User: This site on a ribbon-helix-helix domain-containing protein from Alphaproteobacteria mixes hydrophobic helical surface with acidic and basic side chains. How can an antibody Fv cover the greasy parts while accommodating the charges?

Target: MEKTDLICKNIRIGTHRTSMRLENEIWSALEEIAHREHCKMNAICDLVNHNRPRELSLTAAVRLFIITYFRKAATEEGHFRAGHGKLATLLNTPSNPLPATTHPEISMQDGPRAE

Starting Fv: VH: QVQLVQSGAEVKKPGSSVKVSCKTSGGSFKHHPLNWVRQAPGQGPEWMGRVLAILDKINYAQKFQGRITITADKSTSTAYMELSSLTSEDTAIYYCARELSIWTPMALAYWGQGTLVTVSS VL: QSVLTQPPSASGTPGQRVTISCSGSSSKVRLDGFNWYQHLPGTAPKLLMSSNTKRASGVPARFSGSKSGTSASLAISGLRSEDEADYYCASWDSSVNEGVFGGGTKLTVL

Structure prediction before any mutation:
Amino acid sequence: MEKTDLICKNIRIGTHRTSMRLENEIWSALEEIAHREHCKMNAICDLVNHNRPRELSLTAAVRLFIITYFRKAATEEGHFRAGHGKLATLLNTPSNPLPATTHPEISMQDGPRAE
Amino acid sequence: QVQLVQSGAEVKKPGSSVKVSCKTSGGSFKHHPLNWVRQAPGQGPEWMGRVLAILDKINYAQKFQGRITITADKSTSTAYMELSSLTSEDTAIYYCARELSIWTPMALAYWGQGTLVTVSS
Amino acid sequence: QSVLTQPPSASGTPGQRVTISCSGSSSKVRLDGFNWYQHLPGTAPKLLMSSNTKRASGVPARFSGSKSGTSASLAISGLRSEDEADYYCASWDSSVNEGVFGGGTKLTVL
């Protein structure tokens, strides 16, 4: 049995206040970004809102921004330390071994699409 | 609609500094990264740095680190780029350019008219 | 040493298809999308393509872009004399948080 609790917080965007309902883990990630960037969470939400594709809600755009932010920081070494590469065994599918901890070539993922 | 207007051409002596302005109108200044790009005669464009004013976030090309200062004034929608310790190799057209969005880095859709900086004795 | 390598020149005759390549250094860079610019002397560069494949507003459909691994291509079909220009690829290198431009390709229309 599992529940997903959405936490509602008021966010100021320009002169308007709006509310967002996000999971605690998403709020925590957004707070971490604000800390790393030495800015307020409201400024990040304002930035994301202004740049979001028309078809996305603010909460969807914020989640996409957070995913993109942390993916761009990911390294092959970080994947190794996190034990990544084990998911394939959960699907009962043979997988190639990952490269050792040397600095391998990796494919870069583009940032979020603003299409 | 979005328009970037730069300060006028300058002639400078070696060892001095230049400060180029870029005013945004017809669209938001603070919500989009504003980039500085120069192009010397006979050469391709060279990225110098950028500012995202809403976060006060600045990136500099390592080549210019220590000589370049980029600032933004949100109240006037104006960015500034100052380059110090000029040499003749800094003679170039200096452009400001705005990205489409934070999602599309280096997709510079809007350009200023350029500012010619000539460094000569 | 440019992070992005382009052939220094390309040519074609009117009506033909021309491609211009752009290759990143393989192991040291993390390129975040490819963008393409047309540059005519005396003017600012003009954005043609963003995010590898998306045409900028007002750019004719005969311009197209693609990406394969760390390389990108700009294709111009139905080549016209007004396409004679310098073409630059550009990207964001997230390994050092810098914008980068290719060295450029001078396109001649014969």

Reply: The structures and binding outcomes here all come from computation, and none is measured. Numbering is sequential along each chain. HC and LC mark the binder's heavy and light chains, and unprefixed residues are the target's.

At the start, HC L52, HC I54, HC L55 and HC I102 surround L47, while HC I102 and HC W103 meet F65. HC H31 and HC H32 hydrogen bond to D46 and H50 respectively. Salt bridges join HC K57 to E37 and LC D32 to K72. Each variant is compared with the reference, the best design so far.

User: What does HC I102T do in CDR-H3?

Reply: It is predicted to be damaging. Isoleucine lies against L47, N51 and F65. Threonine keeps L47 and hydrogen bonds to N51 but loses F65, and the shifted pose costs HC H31 and HC W103 their bonds to N51. This spot probably needs more hydrophobic surface than threonine offers.

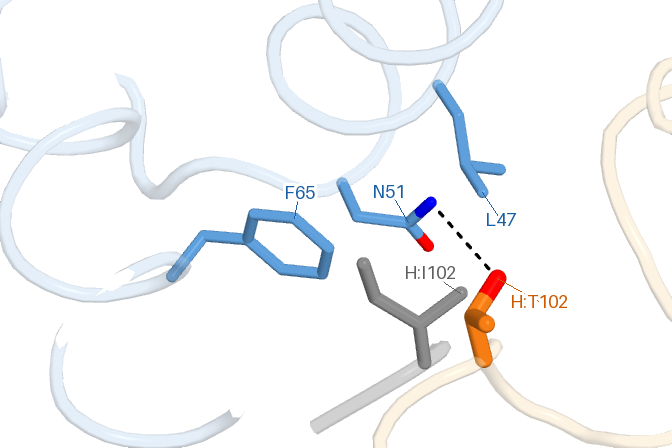
HC I102T beside L47, N51 and F65, with the old side chain gray, the new one orange and target residues blue. Throughout, dashed lines are the polar contacts of just the one model drawn; the text goes by what most predictions agree on, which may be fewer bonds.

User: And LC S94Y, in CDR-L3?

Reply: This variant is expected to be a stronger binder and becomes the reference. Serine has no lasting contact, whereas tyrosine rests against K72 and hydrogen bonds to it. Its reach plausibly helps, since a ring can cover lysine's aliphatic stem while the hydroxyl provides a polar partner.

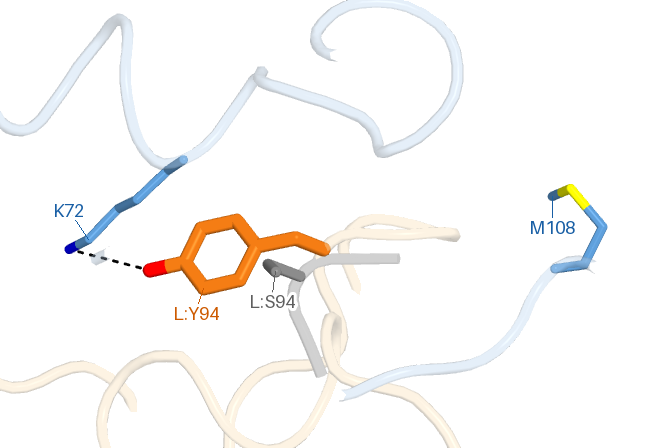
LC S94Y with K72 and M108.

User: What about HC I54M with LC Y94E?

Reply: The pair is predicted to be damaging. In CDR-H2, methionine retains D46 and L47 and adds A43, which HC L55 loses. Glutamate only grazes K72 despite its opposite charge. Losing the tyrosine's contacts is a likely cause, though the two changes are not separated.

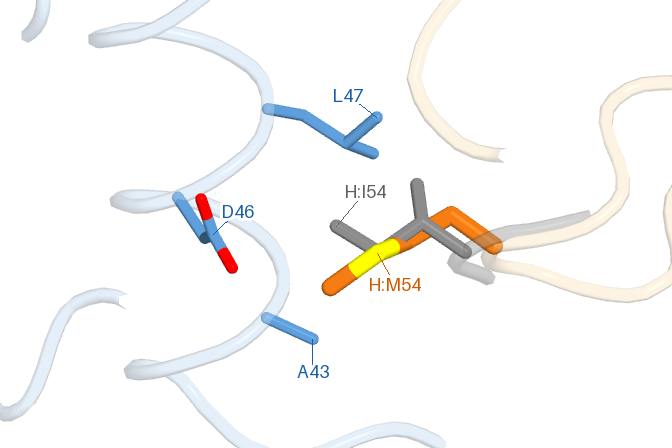
HC I54M with A43, D46 and L47.

User: How do HC H31T, HC S101V and LC L31K fare together?

Reply: A weaker binder is expected. In CDR-H1, threonine touches L47 and H50 but gives up histidine's bond to D46. HC V101, like the serine, only brushes N51. LC K31 gains bonds to the backbone of K72 and A74, yet HC L55 leaves A43 and L47, and HC I102 leaves F65. The heavy-chain losses may outweigh the new polar contacts.

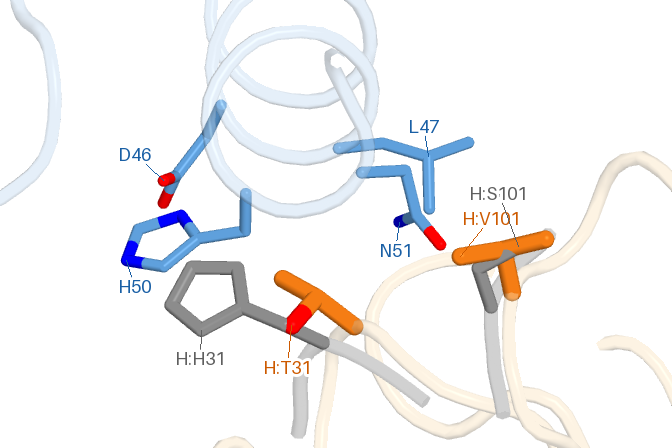
HC H31T and HC S101V with D46, L47, H50 and N51.

User: What happens with HC S101N, HC I102F and LC F34V?

Reply: Together they are predicted to be damaging. HC F102 keeps isoleucine's contacts and adds V48, HC N101 still hardly reaches N51, and LC position 34 stays off the target. The contacts do not explain the result. Crowding by the new ring or poorer loop support from the valine are possibilities.

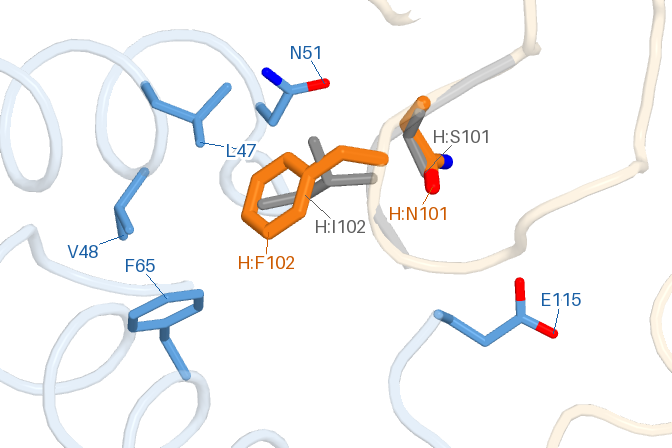
HC I102F and HC S101N with L47, V48, N51 and F65.

User: And HC T104R with HC P105D, both in CDR-H3?

Reply: This pair is predicted to be advantageous, and both changes join the reference. Neither old residue engages the target steadily, nor does the arginine, but HC D105 forms a salt bridge with K72. LC Y94 loses its hydrogen bond to that lysine while staying against it. The new charge pair is the likeliest benefit, although replacing proline could also reshape the loop, and neither change is isolated.

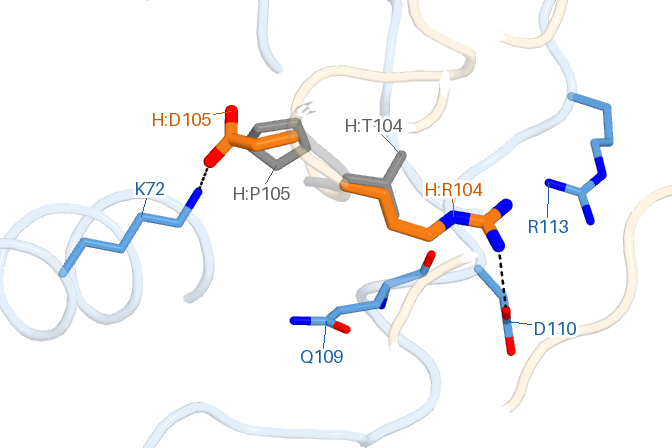
HC P105D and HC T104R with K72, Q109, D110 and R113, the old binder overlaid on the new pose.

User: What does HC H32Y do?

Reply: It is predicted to be tolerated, leaving the reference as it is. This CDR-H1 position trades its hydrogen bond and packing with H50 for contact with N51. The histidine's bond therefore appears replaceable.

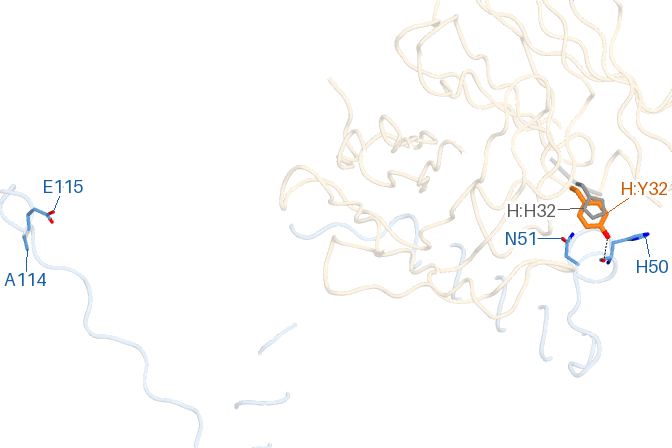
HC H32Y with H50 and N51.

User: How about HC G26S, HC R104F and LC S51D?

Reply: Expected binding is about the same, so the reference stays. None of these positions holds the target before or after. As the pose moves, HC S28 bonds to H50 in place of HC H32. The arginine at HC position 104 seems dispensable, which fits the aspartate being the useful half of that earlier pair.

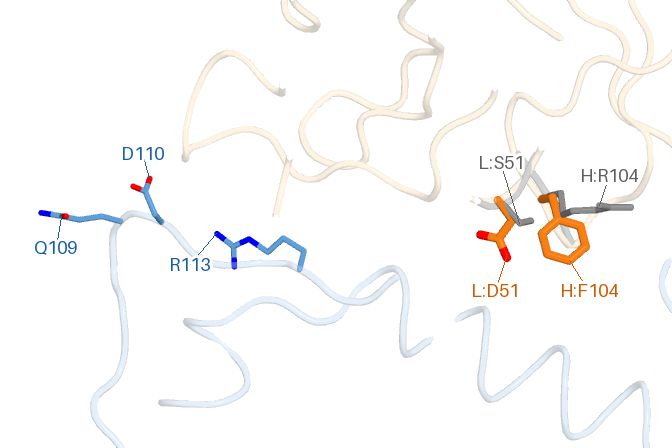
HC R104F and LC S51D with Q109, D110 and R113.

User: And HC L100I with LC Y94H?

Reply: These changes are predicted to be tolerated, and are not carried forward. HC position 100 has no lasting contact either way. Histidine leans on K72 as tyrosine does, suggesting that a smaller ring can serve here.

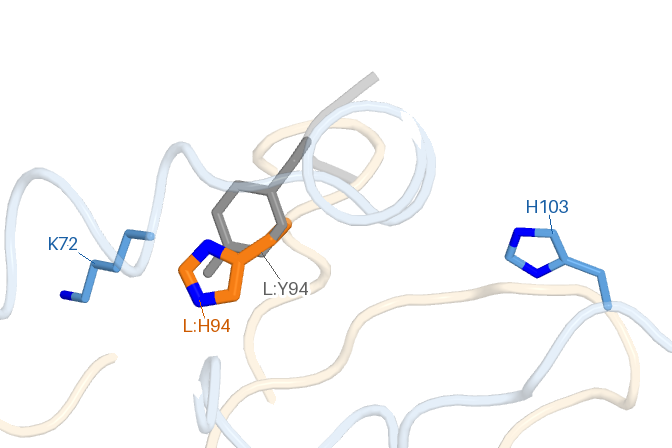
LC Y94H with target K72 and H103.

User: What comes of HC G26A, HC S28N and LC D32G?

Reply: The variant is expected to be a weaker binder. HC S28 rests against H50, and the asparagine hydrogen bonds to it instead, while HC H32 loses hold of it. HC position 26 stays off the target. LC D32 already lacks a steady contact in this reference, so a broken salt bridge is not the explanation, and the cause remains unclear.

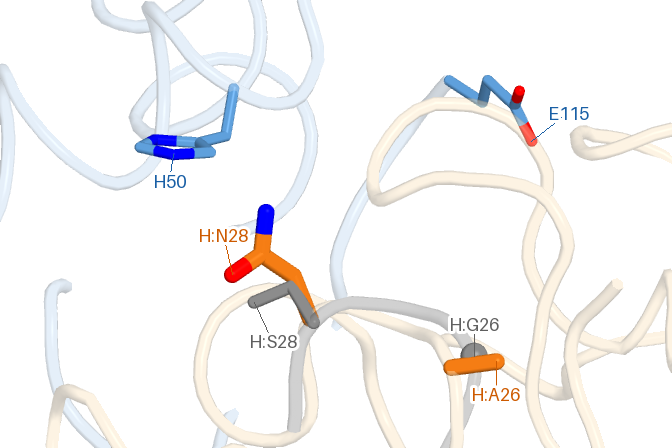
HC S28N and HC G26A with H50 and E115.

User: What about HC S28N alone?

Reply: By itself it is predicted to be damaging. Asparagine scarcely reaches H50, and HC H32 loses its bond there. That bond also disappears in tolerated variants, but those gain another contact nearby. Serine may simply fit this part of CDR-H1 better.

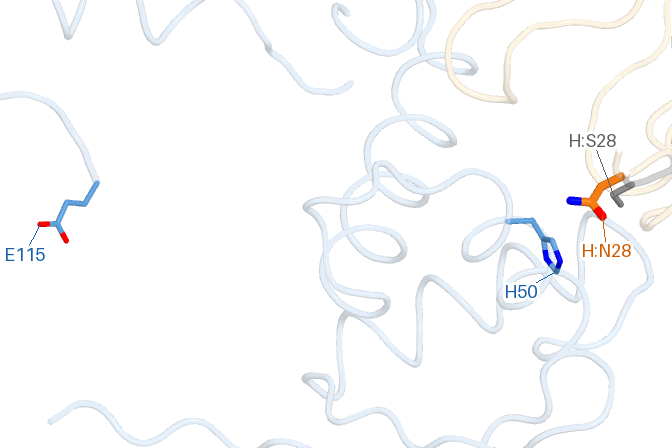
HC S28N with H50 and E115.

User: And HC S28N together with HC L34M and LC K54N?

Reply: A much weaker binder is expected. HC N28 again only skims H50, and HC H32 now loses its packing there as well as its bond. HC position 34 has no lasting contact, and the CDR-L2 change removes just a faint one with E105. The methionine might disturb CDR-H1 from beneath, but the contacts do not account for so large a drop.

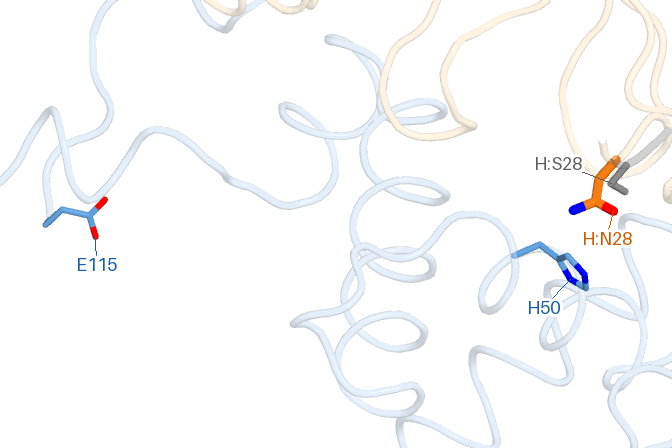
HC S28N shown near H50 and E115.

User: What does LC V29L do in CDR-L1?

Reply: It is predicted to be tolerated, and the reference is unchanged. Neither side chain engages the target, and the loop apparently accommodates the extra carbon.

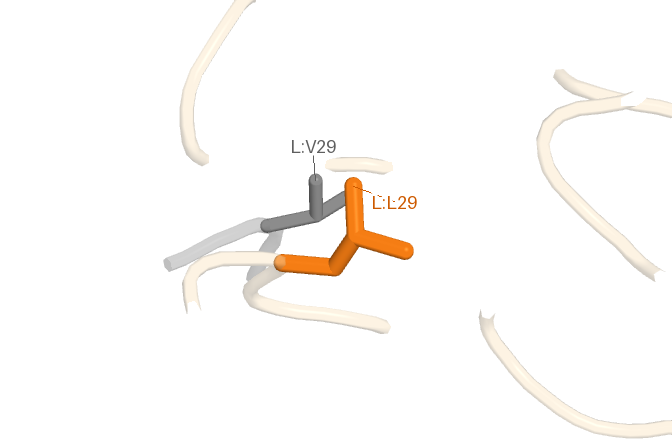
LC V29L, with no target residue near enough to draw.

User: And HC A107E in CDR-H3?

Reply: Predicted binding is essentially unchanged, so the reference keeps alanine. Neither residue holds the target. In the shifted pose, LC R30 loses its bond to the A74 backbone and approaches the like-charged R71, with no evident net cost.

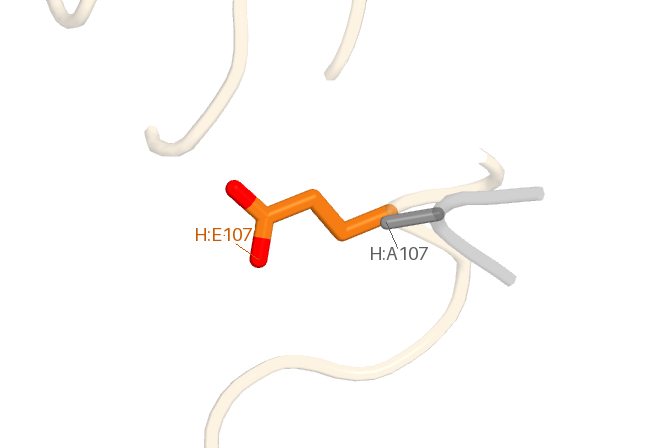
HC A107E, with no target residue close enough to show.

User: How do HC M106F, LC V29L and LC L31Y fare?

Reply: The combination is predicted to be advantageous and becomes the reference. LC Y31 lies against R71 and K72, where leucine has no steady contact. LC K28 gains bonds to the backbone of K72 and A74 as LC R30 releases A74. The other changed positions stay off the target. Since LC V29L alone is neutral, a ring against those long basic side chains is a plausible cause, though HC F106 may help indirectly.

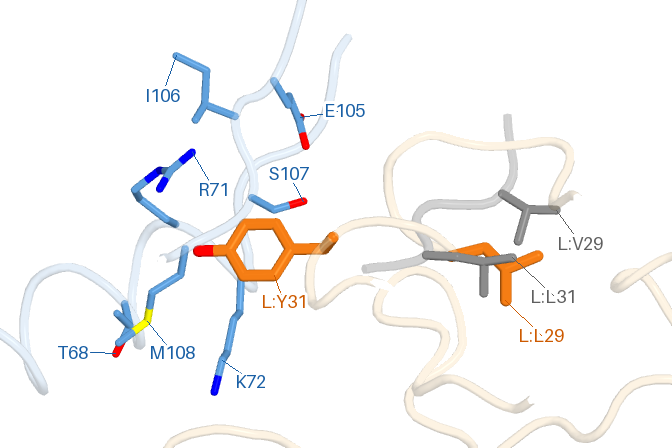
LC L31Y and LC V29L with T68, R71 and K72, the old binder overlaid on the new pose.

User: What about LC G33D with LC Y94R?

Reply: This variant is expected to be a weaker binder. Arginine stays against K72 and bonds to the R71 backbone, while LC position 33 remains off the target. However, LC K28 loses its bonds to K72 and A74, and LC Y31 slips off R71. Either added positive charge near this basic patch or the loss of a flexible glycine could unsettle CDR-L1.

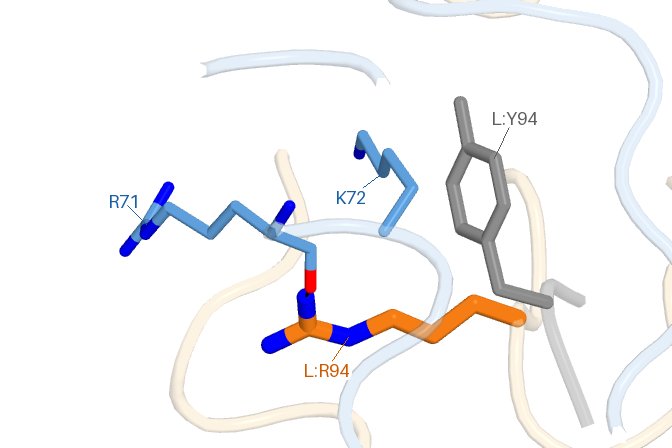
LC Y94R with R71 and K72.

User: And HC L55N, LC S27F and LC Y94W?

Reply: These are predicted to be severely damaging. HC L55 covers C39, A43, I44 and L47, and asparagine abandons that surface for a hydrogen bond to E37. HC H31 and HC H32 also lose their bonds to H50. LC F27 newly reaches E76, LC W94 adds R71, and HC W103 gains V48 and R52, without making up the difference. Uncovering the hydrophobic patch is the likeliest cause, though it is not isolated.

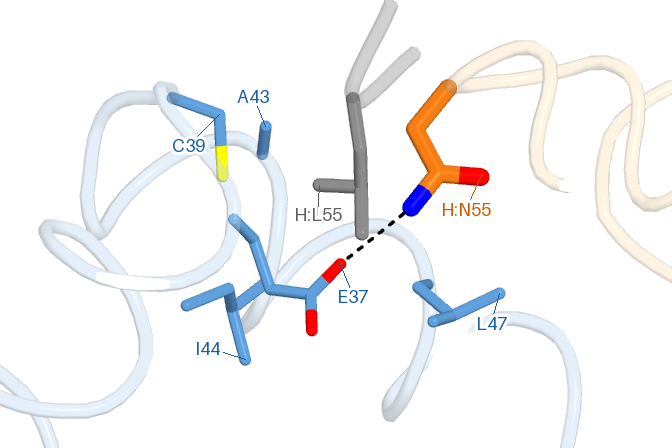
HC L55N with E37, C39, A43, I44 and L47.

User: Which design is best overall?

Reply: It carries HC T104R, HC P105D, HC M106F, LC V29L, LC L31Y and LC S94Y. It is expected to be a far stronger binder than the start, and its interface is modelled with confidence.

Final Fv: VH: QVQLVQSGAEVKKPGSSVKVSCKTSGGSFKHHPLNWVRQAPGQGPEWMGRVLAILDKINYAQKFQGRITITADKSTSTAYMELSSLTSEDTAIYYCARELSIWRDFALAYWGQGTLVTVSS VL: QSVLTQPPSASGTPGQRVTISCSGSSSKLRYDGFNWYQHLPGTAPKLLMSSNTKRASGVPARFSGSKSGTSASLAISGLRSEDEADYYCASWDYSVNEGVFGGGTKLTVL

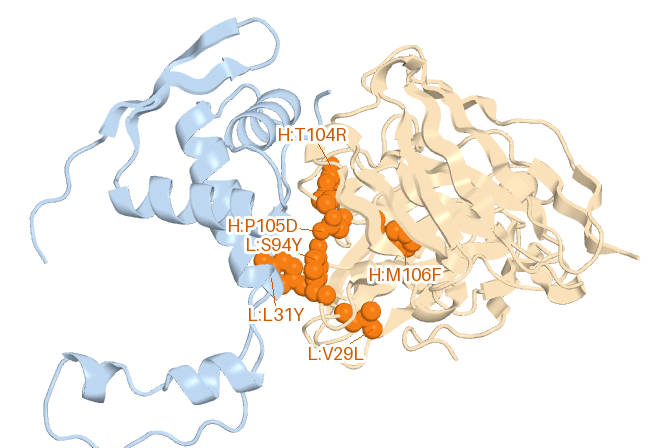
The final complex, with the target pale blue, the binder pale orange and side chains that differ from the start as orange spheres.

User: What does this target want from a binder?

Reply: The predictions favor hydrophobic cover around L47 and F65, supplied by HC L52, HC I54, HC L55, HC I102 and HC W103. Around it they favor polar partners: HC H31 for D46 and H50, a small serine at HC position 28, and HC K57 for E37. HC position 32 accepts histidine or tyrosine.

The predicted gains cluster around R71 and K72, with an acid at HC position 105, tyrosine at LC position 31, tyrosine or possibly histidine at LC position 94, and LC K28 bonding to the target backbone.

The clearest changes to avoid are HC I102T and HC S28N, each predicted to be damaging alone. Combined variants also argue against HC L55N, HC H31T, HC I102F, and charged residues at LC position 94. Extra contacts at the edge bring no predicted gain when the hydrophobic center comes loose.